# Edits to a minibinder against a Deinococcus zinc/iron-chelating domain-containing protein

The target was a zinc/iron-chelating domain-containing protein from Deinococcus.

Target sequence: MPVCCALDEDAVNHKTITKEVRKAYRKYDEQASNWIEQYTAEGGRIYCQAGCFKCCDMPIRISWAEALTISESLTDEQFTKIQRHANKVWVNAHKSKNSDEYAENHRKFVGFCPLLDKTSGGCTLYGDRPIRCRDTYSGMPAHFCGAGALSKLSSSELRQYQRTVRSAEVFDGYSHYIAPLEDLSLPAWNRFSLLMKREMGLEVWGDFWYLVTMTRNPDFVEALTLKNRRKVIQKLQELGLYHEEIVQLD

Starting binder: MDLEKLAKKFVKKARKTTPSKFRKDVMESFKSEEELEEFLNIREIRRIRRRFEIYGIDLIALLRLELE

Backbone model:
Amino acid sequence: MPVCCALDEDAVNHKTITKEVRKAYRKYDEQASNWIEQYTAEGGRIYCQAGCFKCCDMPIRISWAEALTISESLTDEQFTKIQRHANKVWVNAHKSKNSDEYAENHRKFVGFCPLLDKTSGGCTLYGDRPIRCRDTYSGMPAHFCGAGALSKLSSSELRQYQRTVRSAEVFDGYSHYIAPLEDLSLPAWNRFSLLMKREMGLEVWGDFWYLVTMTRNPDFVEALTLKNRRKVIQKLQELGLYHEEIVQLD
Amino acid sequence: MDLEKLAKKFVKKARKTTPSKFRKDVMESFKSEEELEEFLNIREIRRIRRRFEIYGIDLIALLRLELE
């Protein structure tokens, strides 16, 4: 059996991985739904609603476990769009001097997720969205989620933002995202780590669109079978498939 | 302060640290933009940052705002 066929040797592991990922998603969604119901019943407000996509131009980090799950769900058209987006991510990583510049430039130059349906404002992948896309809720109006929103605030608006995020218990003191909903994802993050170590011998994390693209690249998949972090990095460098901003191995 | 020693503490606790707690612990540990920037670029911390950071929130910009 040729080792370069990405799906043949991994078919059983894929089913195990995607089943476990979807189970983690269901558990998160149930816990988040219960928390949201209680919060809104007590007068709390969540500003995320159907049709809002202000944050869909942010860089997203995922596990390889999630990348495999998402890849399984894609139409050919969706994969082509993701591949084009990943090419922009690759260029952005190489042009950026550090992680902060990378994140800012992503919103400026890579842009909105290709799985966003701009007509409806909805995600065309909704059921298999990465955990990061599930756990991010705004406790303040949506314009705070846009690219460069904080840097556009006047001094008095910025001061008011700071007072708000420091005073309300649902914030972490620094940002307008609802901390309890973000924190509910920790078991999922830990499960993905454990799942990858158990099934693959190696944790692989990185850019959403790049990792999904790499699930269908036989050379990338074969490199992961080396299981040793340094050997995998060296092999990916030789193949021209490695950048530390978009691929992280543990 | 000894940034490598602090980084080892964060790495040791990474599995038990929620995203909001990570941000809080980082922001409370620094009063200098220069030290925070150096810390955030430590390899093990960059790995943790990318795992837990939400949507490009700029911790240095937030610290700068606190210092005003």
């Amino acid at each position: 059996m040729p080792v370069c066929c990405a799906l043949d040797e991994d078919a059983v592991n894929h089913k195990t991985i995607t089943k476990e990922v979807r189970k983690a998603y269901r558990k998160y969604d149930e816990q988040a739904s219960n928390w949201i119901e209680q919060y809104t019943a007590e007068g709390g407000r969540i500003y995320c609603q159907a049709g809002c996509f202000k944050c869909c131009d942010m860089p997203i980090r995922i596990s390889w476990a999630e990348a495999l799950t998402i890849s399984e769900s894609l139409t050919d058209e969706q994969f082509t769009k993701i591949q084009r987006h990943a090419n922009k991510v690759w260029v952005n990583a190489h042009k950026s001097k550090n992680s902060d510049e990378y994140a800012e430039n992503h919103r400026k130059f890579v842009g909105f997720c290709p799985l966003l349906d701009k007509t409806s404002g909805g995600c065309t992948l909704y059921g298999d969205r990465p955990i990061r896309c599930r756990d991010t809720y705004s406790g303040m109006p949506a314009h705070f989620c846009g690219a460069g929103a904080l840097s556009k605030l006047s001094s008095s608006e910025l001061r008011q933002y700071q007072r708000t995020v420091r005073s309300a218990e649902v914030f972490d003191g620094y940002s307008h995202y609802i901390a309890p909903l973000e924190d509910l994802s920790l078991p999922a993050w830990n499960r993905f780590s454990l799942l990858m170590k158990r099934e693959m011998g190696l944790e692989v994390w990185g850019d959403f669109w790049y990792l999904v693209t790499m699930t269908r690249n036989p050379d990338f998949v074969e490199a992961l079978t080396l299981k040793n972090r340094r050997k995998v990095i060296q092999k990916l460098q030789e193949l021209g498939l490695y950048h530390e901003e978009i691929v992280q191995l543990d | 302060m000894d940034l490598e020693k602090l980084a080892k503490k964060f790495v040791k606790k990474a599995r038990k640290t929620t995203p909001s707690k990570f941000r809080k612990d980082v922001m409370e540990s620094f009063k200098s933009e220069e030290e925070l920037e150096e810390f955030l670029n430590i390899r093990e911390i960059r790995r943790i940052r990318r795992r837990f950071e939400i949507y490009g929130i700029d911790l240095i910009a937030l610290l700068r705002l606190e210092l005003e």

All structures and binding effects described here were computed, not measured.

## Trial 1: R47P + R49N

R47P + R49N replaced two arginines in binder helix 4. The starting design had no reliable placement on the target, so their contacts were unknown. The variant was predicted to bind worse, and the start remained the incumbent, the best design so far. The variant could not be placed either. Proline may have disrupted the helix, but the two edits were not separated.

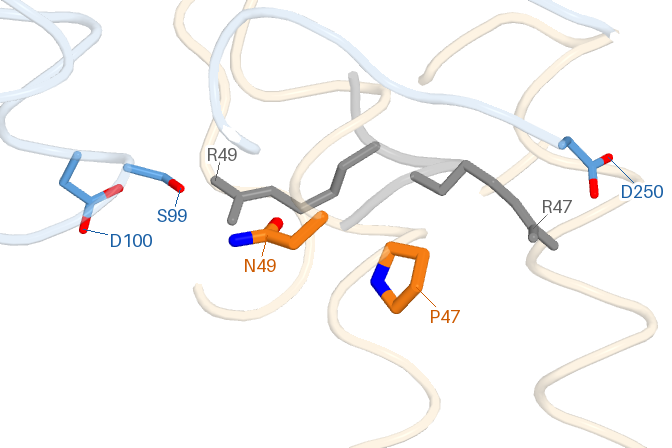
R47P + R49N, with old side chains in gray, new ones in orange, and target S99, D100 and D250 in blue. Throughout, dashed lines are the polar contacts of just the one model drawn; the text follows the consensus of the predictions, so the two can differ.

## Trial 2: Y55L

Y55L exchanged an aromatic loop residue, whose partners were unknown, for an aliphatic one. The edit was computed to be unfavorable and was dropped. The binding mode stayed uncertain, leaving no contacts to explain the result.

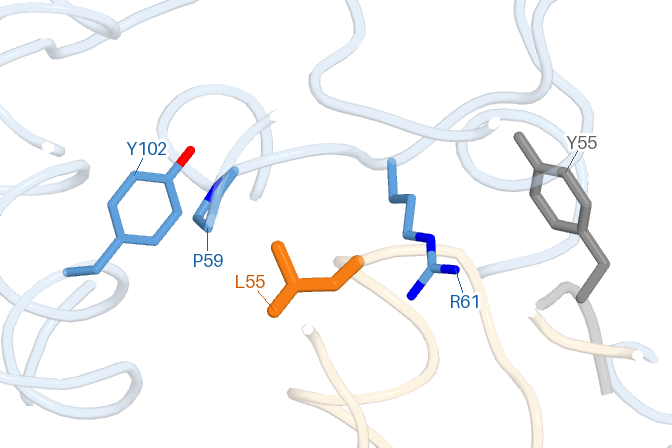
Y55L near target P59, R61 and Y102, with the old binder superimposed on the new pose.

## Trial 3: D58R

D58R reversed a charge in binder helix 5, at a position with no assignable contacts. Predicted binding was essentially unchanged, and the incumbent stayed. The arginine found no consistent partner on the target, which may be why the reversal mattered little.

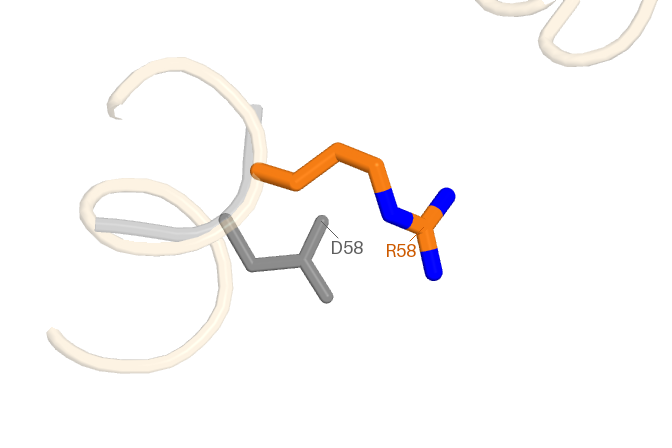
D58R, with the old binder superimposed on the new pose and no target residue near enough to draw.

## Trial 4: T18V + Y55I

T18V + Y55I put branched hydrophobic residues at two loop positions whose contacts were undefined. Together they were predicted to weaken binding and were discarded. Both edits removed a hydroxyl group, but without a dependable pose the cause remained open.

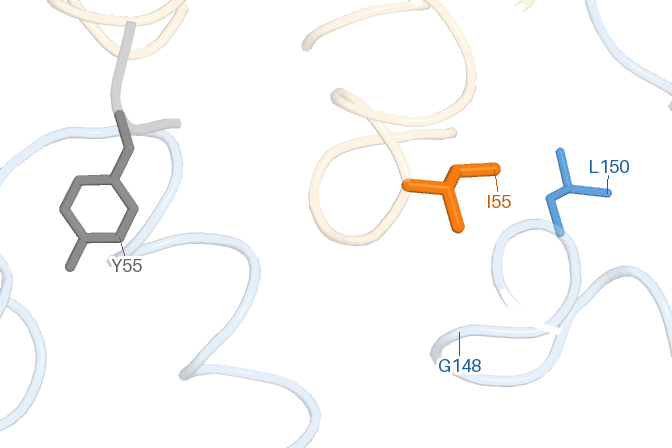
Y55I near target G148 and L150, with the old binder superimposed on the new pose.

## Trial 5: M27A + R46E

M27A + R46E shortened a side chain in binder helix 2 and reversed a charge in helix 4. Neither original residue had known partners. The pair was predicted to diminish binding and was not kept. The complex was again poorly defined, and neither edit could be singled out.

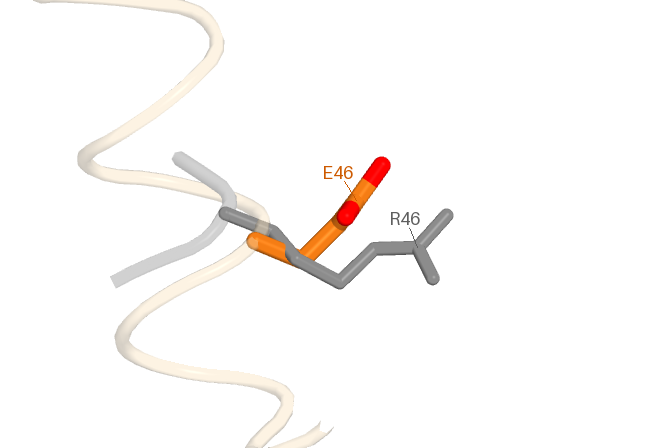
R46E, with the old binder superimposed on the new pose and no target residue near enough to draw.

## Trial 6: R47K

R47K kept the positive charge at a helix 4 position whose contacts were still unknown. It was predicted to stabilize the complex greatly, and the variant became the incumbent. The binder now had a defined pose, with its K47 near target R229. That pairing of like charges did not explain the gain, although lysine's smaller charged group may have been easier to accommodate there than arginine's.

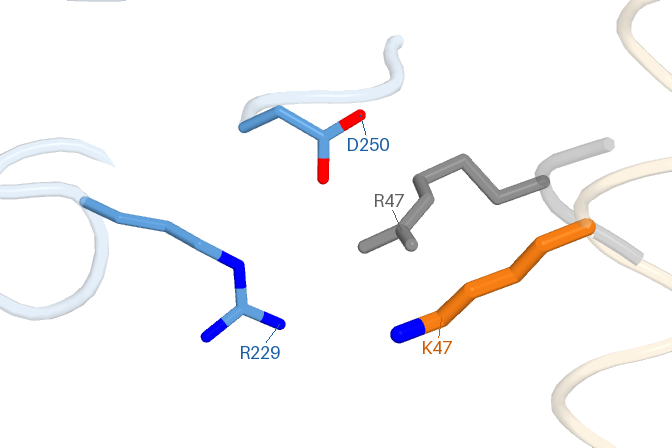
R47K with target R229 and D250.

## Trial 7: L65V

L65V shortened a helix 5 leucine that rested against target L158, R159 and Q162. The variant was predicted to bind worse and was set aside. Valine kept the first two contacts but no longer reached Q162. Binder R23 and R46 gained salt bridges to target E182 and E244, respectively, while binder R23 and R51 lost their packing against target Y174 and W205. The lost packing may have outweighed the new ion pairs.

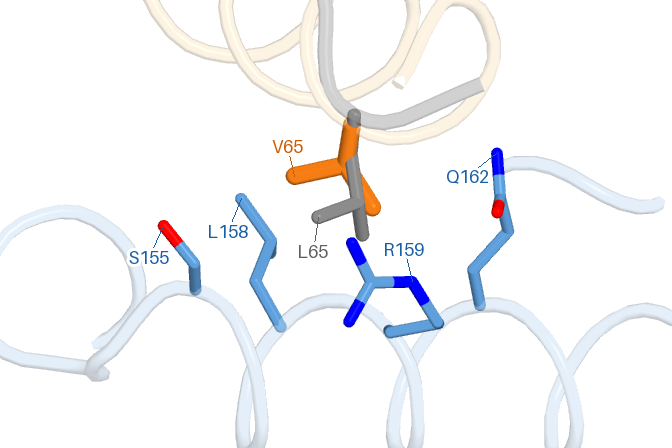
L65V with target S155, L158, R159 and Q162.

## Trial 8: E53D

E53D shortened a loop glutamate that touched target I60 and R61, hydrogen-bonded to the R61 backbone and formed a salt bridge with R132. This edit was predicted to strengthen binding and joined R47K in the incumbent.

Aspartate retained only the R132 bridge. Elsewhere, the backbone of binder F52 gained a hydrogen bond to target R132, and binder K47 met target Q248. Binder R50 lost its packing and salt bridge with target E244 and approached the like-charged target R61. The shorter acid may have let the loop sit more closely against R132, offsetting those costs.

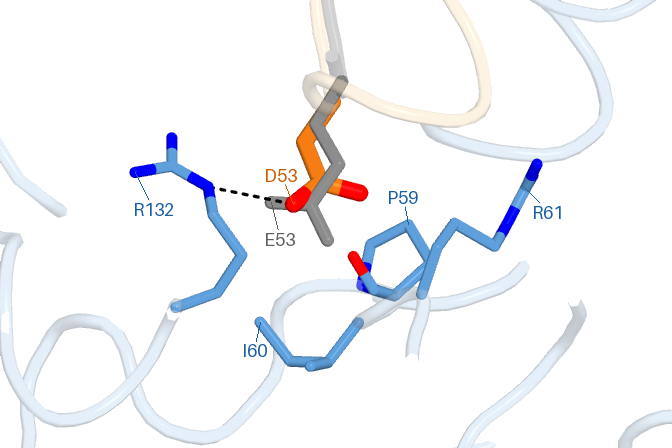
E53D with target P59, I60, R61 and R132.

## Trial 9: K24I

K24I replaced a helix 2 lysine that lay against target Y174. The edit was computed to be highly unfavorable, so the incumbent stood. Isoleucine touched both D172 and Y174 on the target, and binder R50 reached target Q248. However, binder R23 lost its packing with target Y174, as did binder I57 with target D100. A β-branched hydrophobic residue probably suited the surroundings of acidic D172 less well than a flexible cation did.

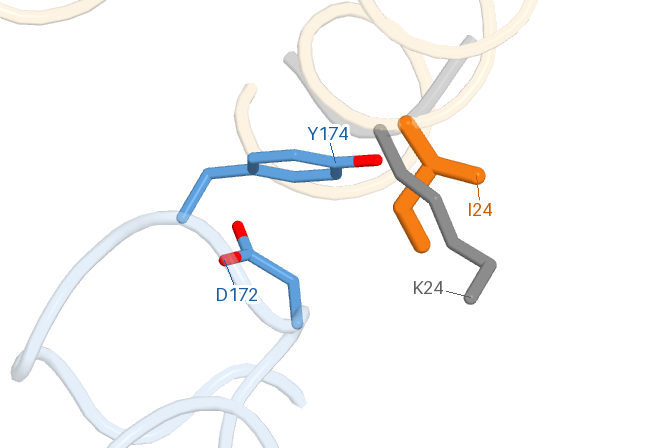
K24I with target D172 and Y174.

## Trial 10: K47Y + E66V

K47Y + E66V removed two charges. Binder K47, in helix 4, lay near target R229, touched Q248 and formed a salt bridge with D250. Binder E66, in helix 5, paired with target R166. The edits were predicted to destabilize the complex severely and were rejected. The binder could no longer be placed reliably. Losing both salt bridges was a plausible cause, though each edit's share was unknown.

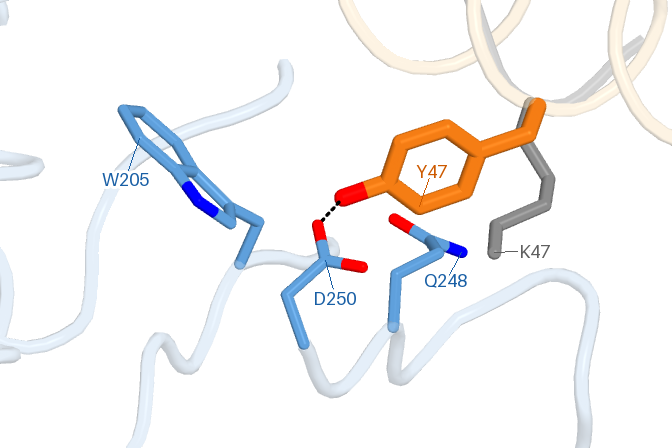
K47Y with target W205, Q248 and D250.

## Trial 11: E66Y

E66Y changed only the glutamate paired with target R166. The variant was predicted to bind much worse and was dropped. Tyrosine lay against target Q162, R166 and Y174, while binder R50 contacted target Q248 and moved away from the charge of target R61. The added packing apparently could not replace the salt bridge.

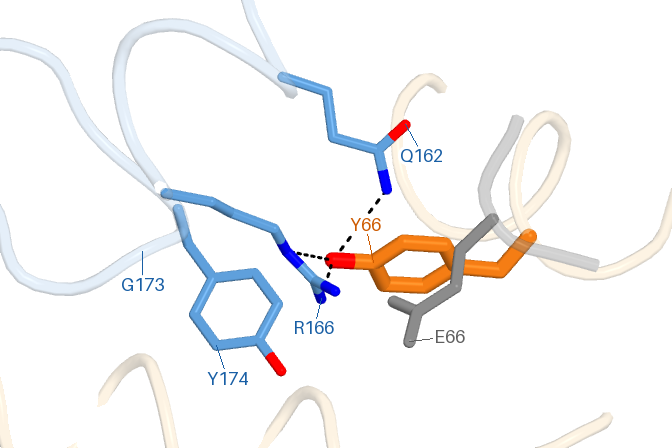
E66Y with target Q162, R166, G173 and Y174.

## Trial 12: R51Y

R51Y replaced a helix 4 arginine that lay against target W189 and W205. It was predicted to weaken binding sharply, and the arginine was retained. No dependable pose remained to explain the loss. Arginine can form cation–π interactions with tryptophan, which neutral tyrosine cannot, so the charge may have mattered.

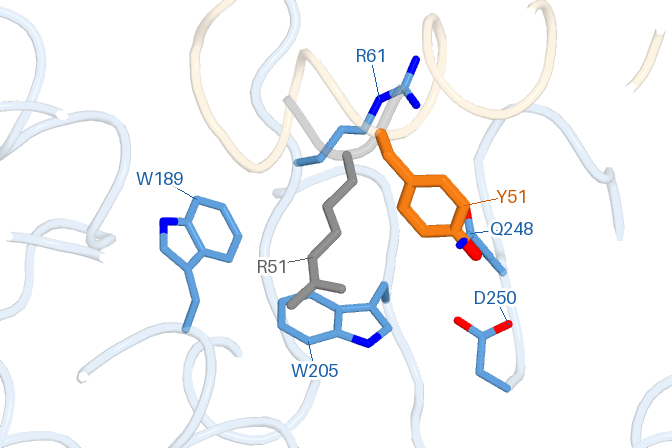
R51Y near target R61, W189, W205, Q248 and D250, with the variant superimposed on the earlier design's pose.

## Trial 13: L65H

L65H put a polar ring in place of the leucine that contacted target L158, R159 and Q162. The edit was predicted to diminish binding and was not adopted. Histidine touched target S155 and L158 instead. Binder L62 picked up target Q162, and binder R23 came near the like-charged target R132. Histidine probably matched the nonpolar parts of this target helix less well than leucine did.

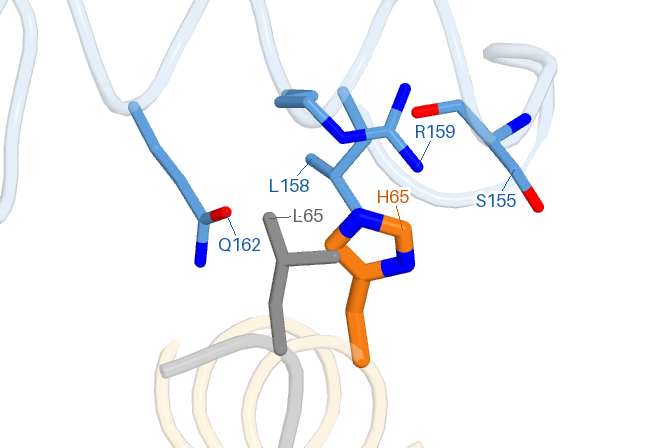
L65H with target S155, L158, R159 and Q162.

## Trial 14: I57K + L65V

I57K + L65V altered two residues of binder helix 5: I57 touched target D100, and L65 touched target L158, R159 and Q162. The combination was predicted to boost binding, and both edits entered the incumbent.

Binder K57 packed against target D100 and E104, hydrogen-bonded to D100 through its backbone and formed a salt bridge with E104. Binder V65 kept target L158 and R159. New contacts also linked binder K21 to target D183 and binder E28 to target Y174, and binder R51 formed a salt bridge with target D250. Because L65V alone had been unfavorable, the lysine's fit to the acidic patch probably drove the gain. However, that trial preceded E53D, and I57K was never tried alone.

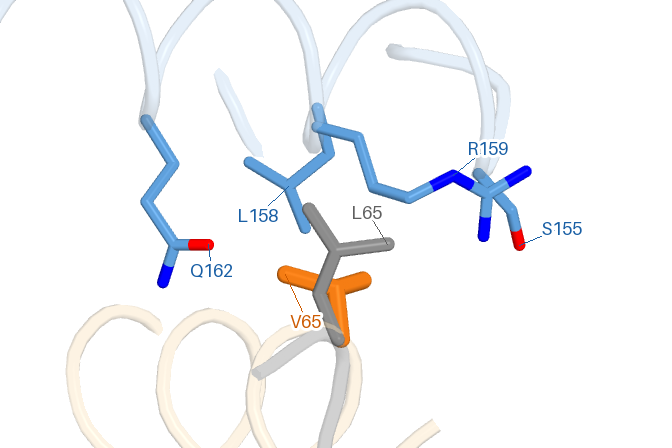
L65V with target S155, L158, R159 and Q162.

## Trial 15: R50Y

R50Y replaced a helix 4 arginine that now formed salt bridges with target E244 and E245 and a hydrogen bond to the E244 backbone. It also lay against target E245 and the like-charged R61. The change was computed to be strongly unfavorable and was discarded. Tyrosine kept only the R61 contact, and binder K21, R51 and Y55 lost interactions with target D183, D250 and E104, respectively. Relieving the repulsion apparently counted for less than holding the two glutamates.

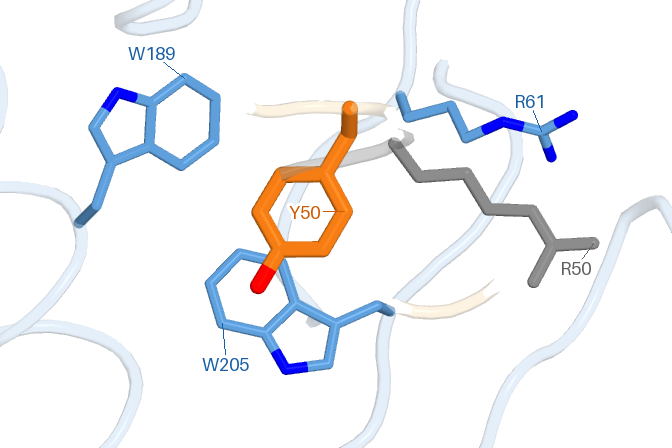
R50Y near target R61, W189 and W205, with the old binder superimposed on the new pose.

## Trial 16: R50W

R50W put a larger ring in place of the same arginine, which bridged target E244 and E245. This variant was predicted to bind far worse, leaving the incumbent unchanged. Tryptophan contacted target R61, W205, G206 and Q248 but neither glutamate. Binder P19, K21 and E28 lost contact with target R132, D183 and Y174, respectively. Both aromatic replacements suggested that this position needed charge more than packing surface.

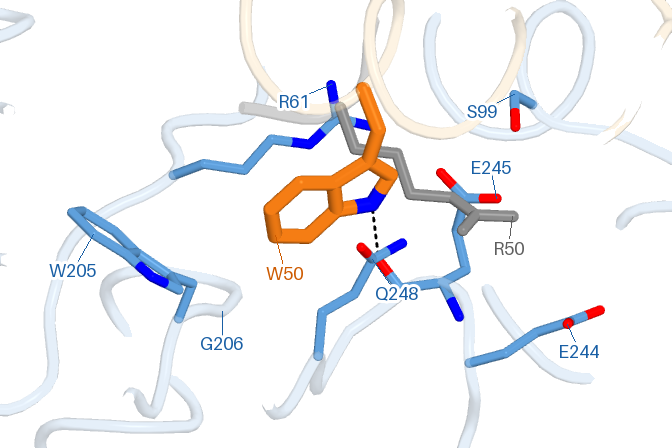
R50W with target R61, S99, W205, G206, E244, E245 and Q248.

## Final design: R47K + E53D + I57K + L65V

The best design came from trial 14. It was predicted to bind far better than the start, and its interface was modelled with confidence.

Final binder: MDLEKLAKKFVKKARKTTPSKFRKDVMESFKSEEELEEFLNIREIRKIRRRFDIYGKDLIALLRVELE

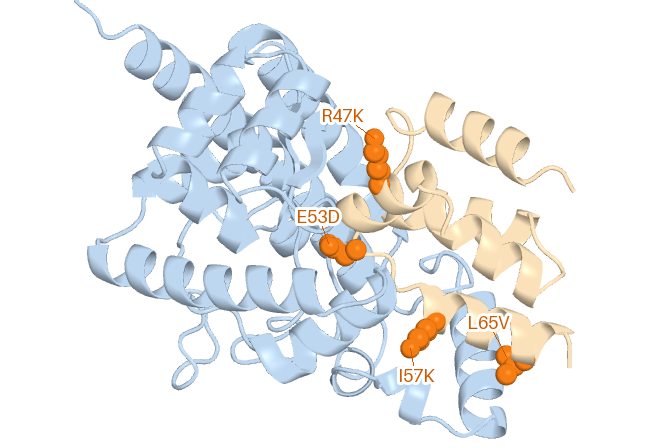
The final complex, with the target in pale blue, the binder in pale orange and side chains that differ from the start as orange spheres.

## What the predictions favored

The predictions favored a binder that matched the target's charged patches. Binder helix 4 supplied cations: R46 and R50 for target E244, R50 also for E245, R49 for target D100, and R51 for target D250 and the tryptophans W189 and W205. At binder position 47, near target R229 and D250, lysine was much preferred to arginine. The models also favored a short acid at binder position 53 for target R61 and R132, glutamate at 66 for target R166, and probably lysine at 57 for target D100 and E104.

Aliphatic residues at binder positions 62 and 65 covered the target helix around L158. Binder T18, S20, R23 and M27 engaged the region around target Y174, E182 and D183, although none was edited alone.

The predictions argued against aromatic replacements at binder positions 50, 51 and 66, isoleucine at 24, and histidine at 65, where valine was accepted only alongside other edits. Extra packing did not make up for lost salt bridges at positions 50 or 66.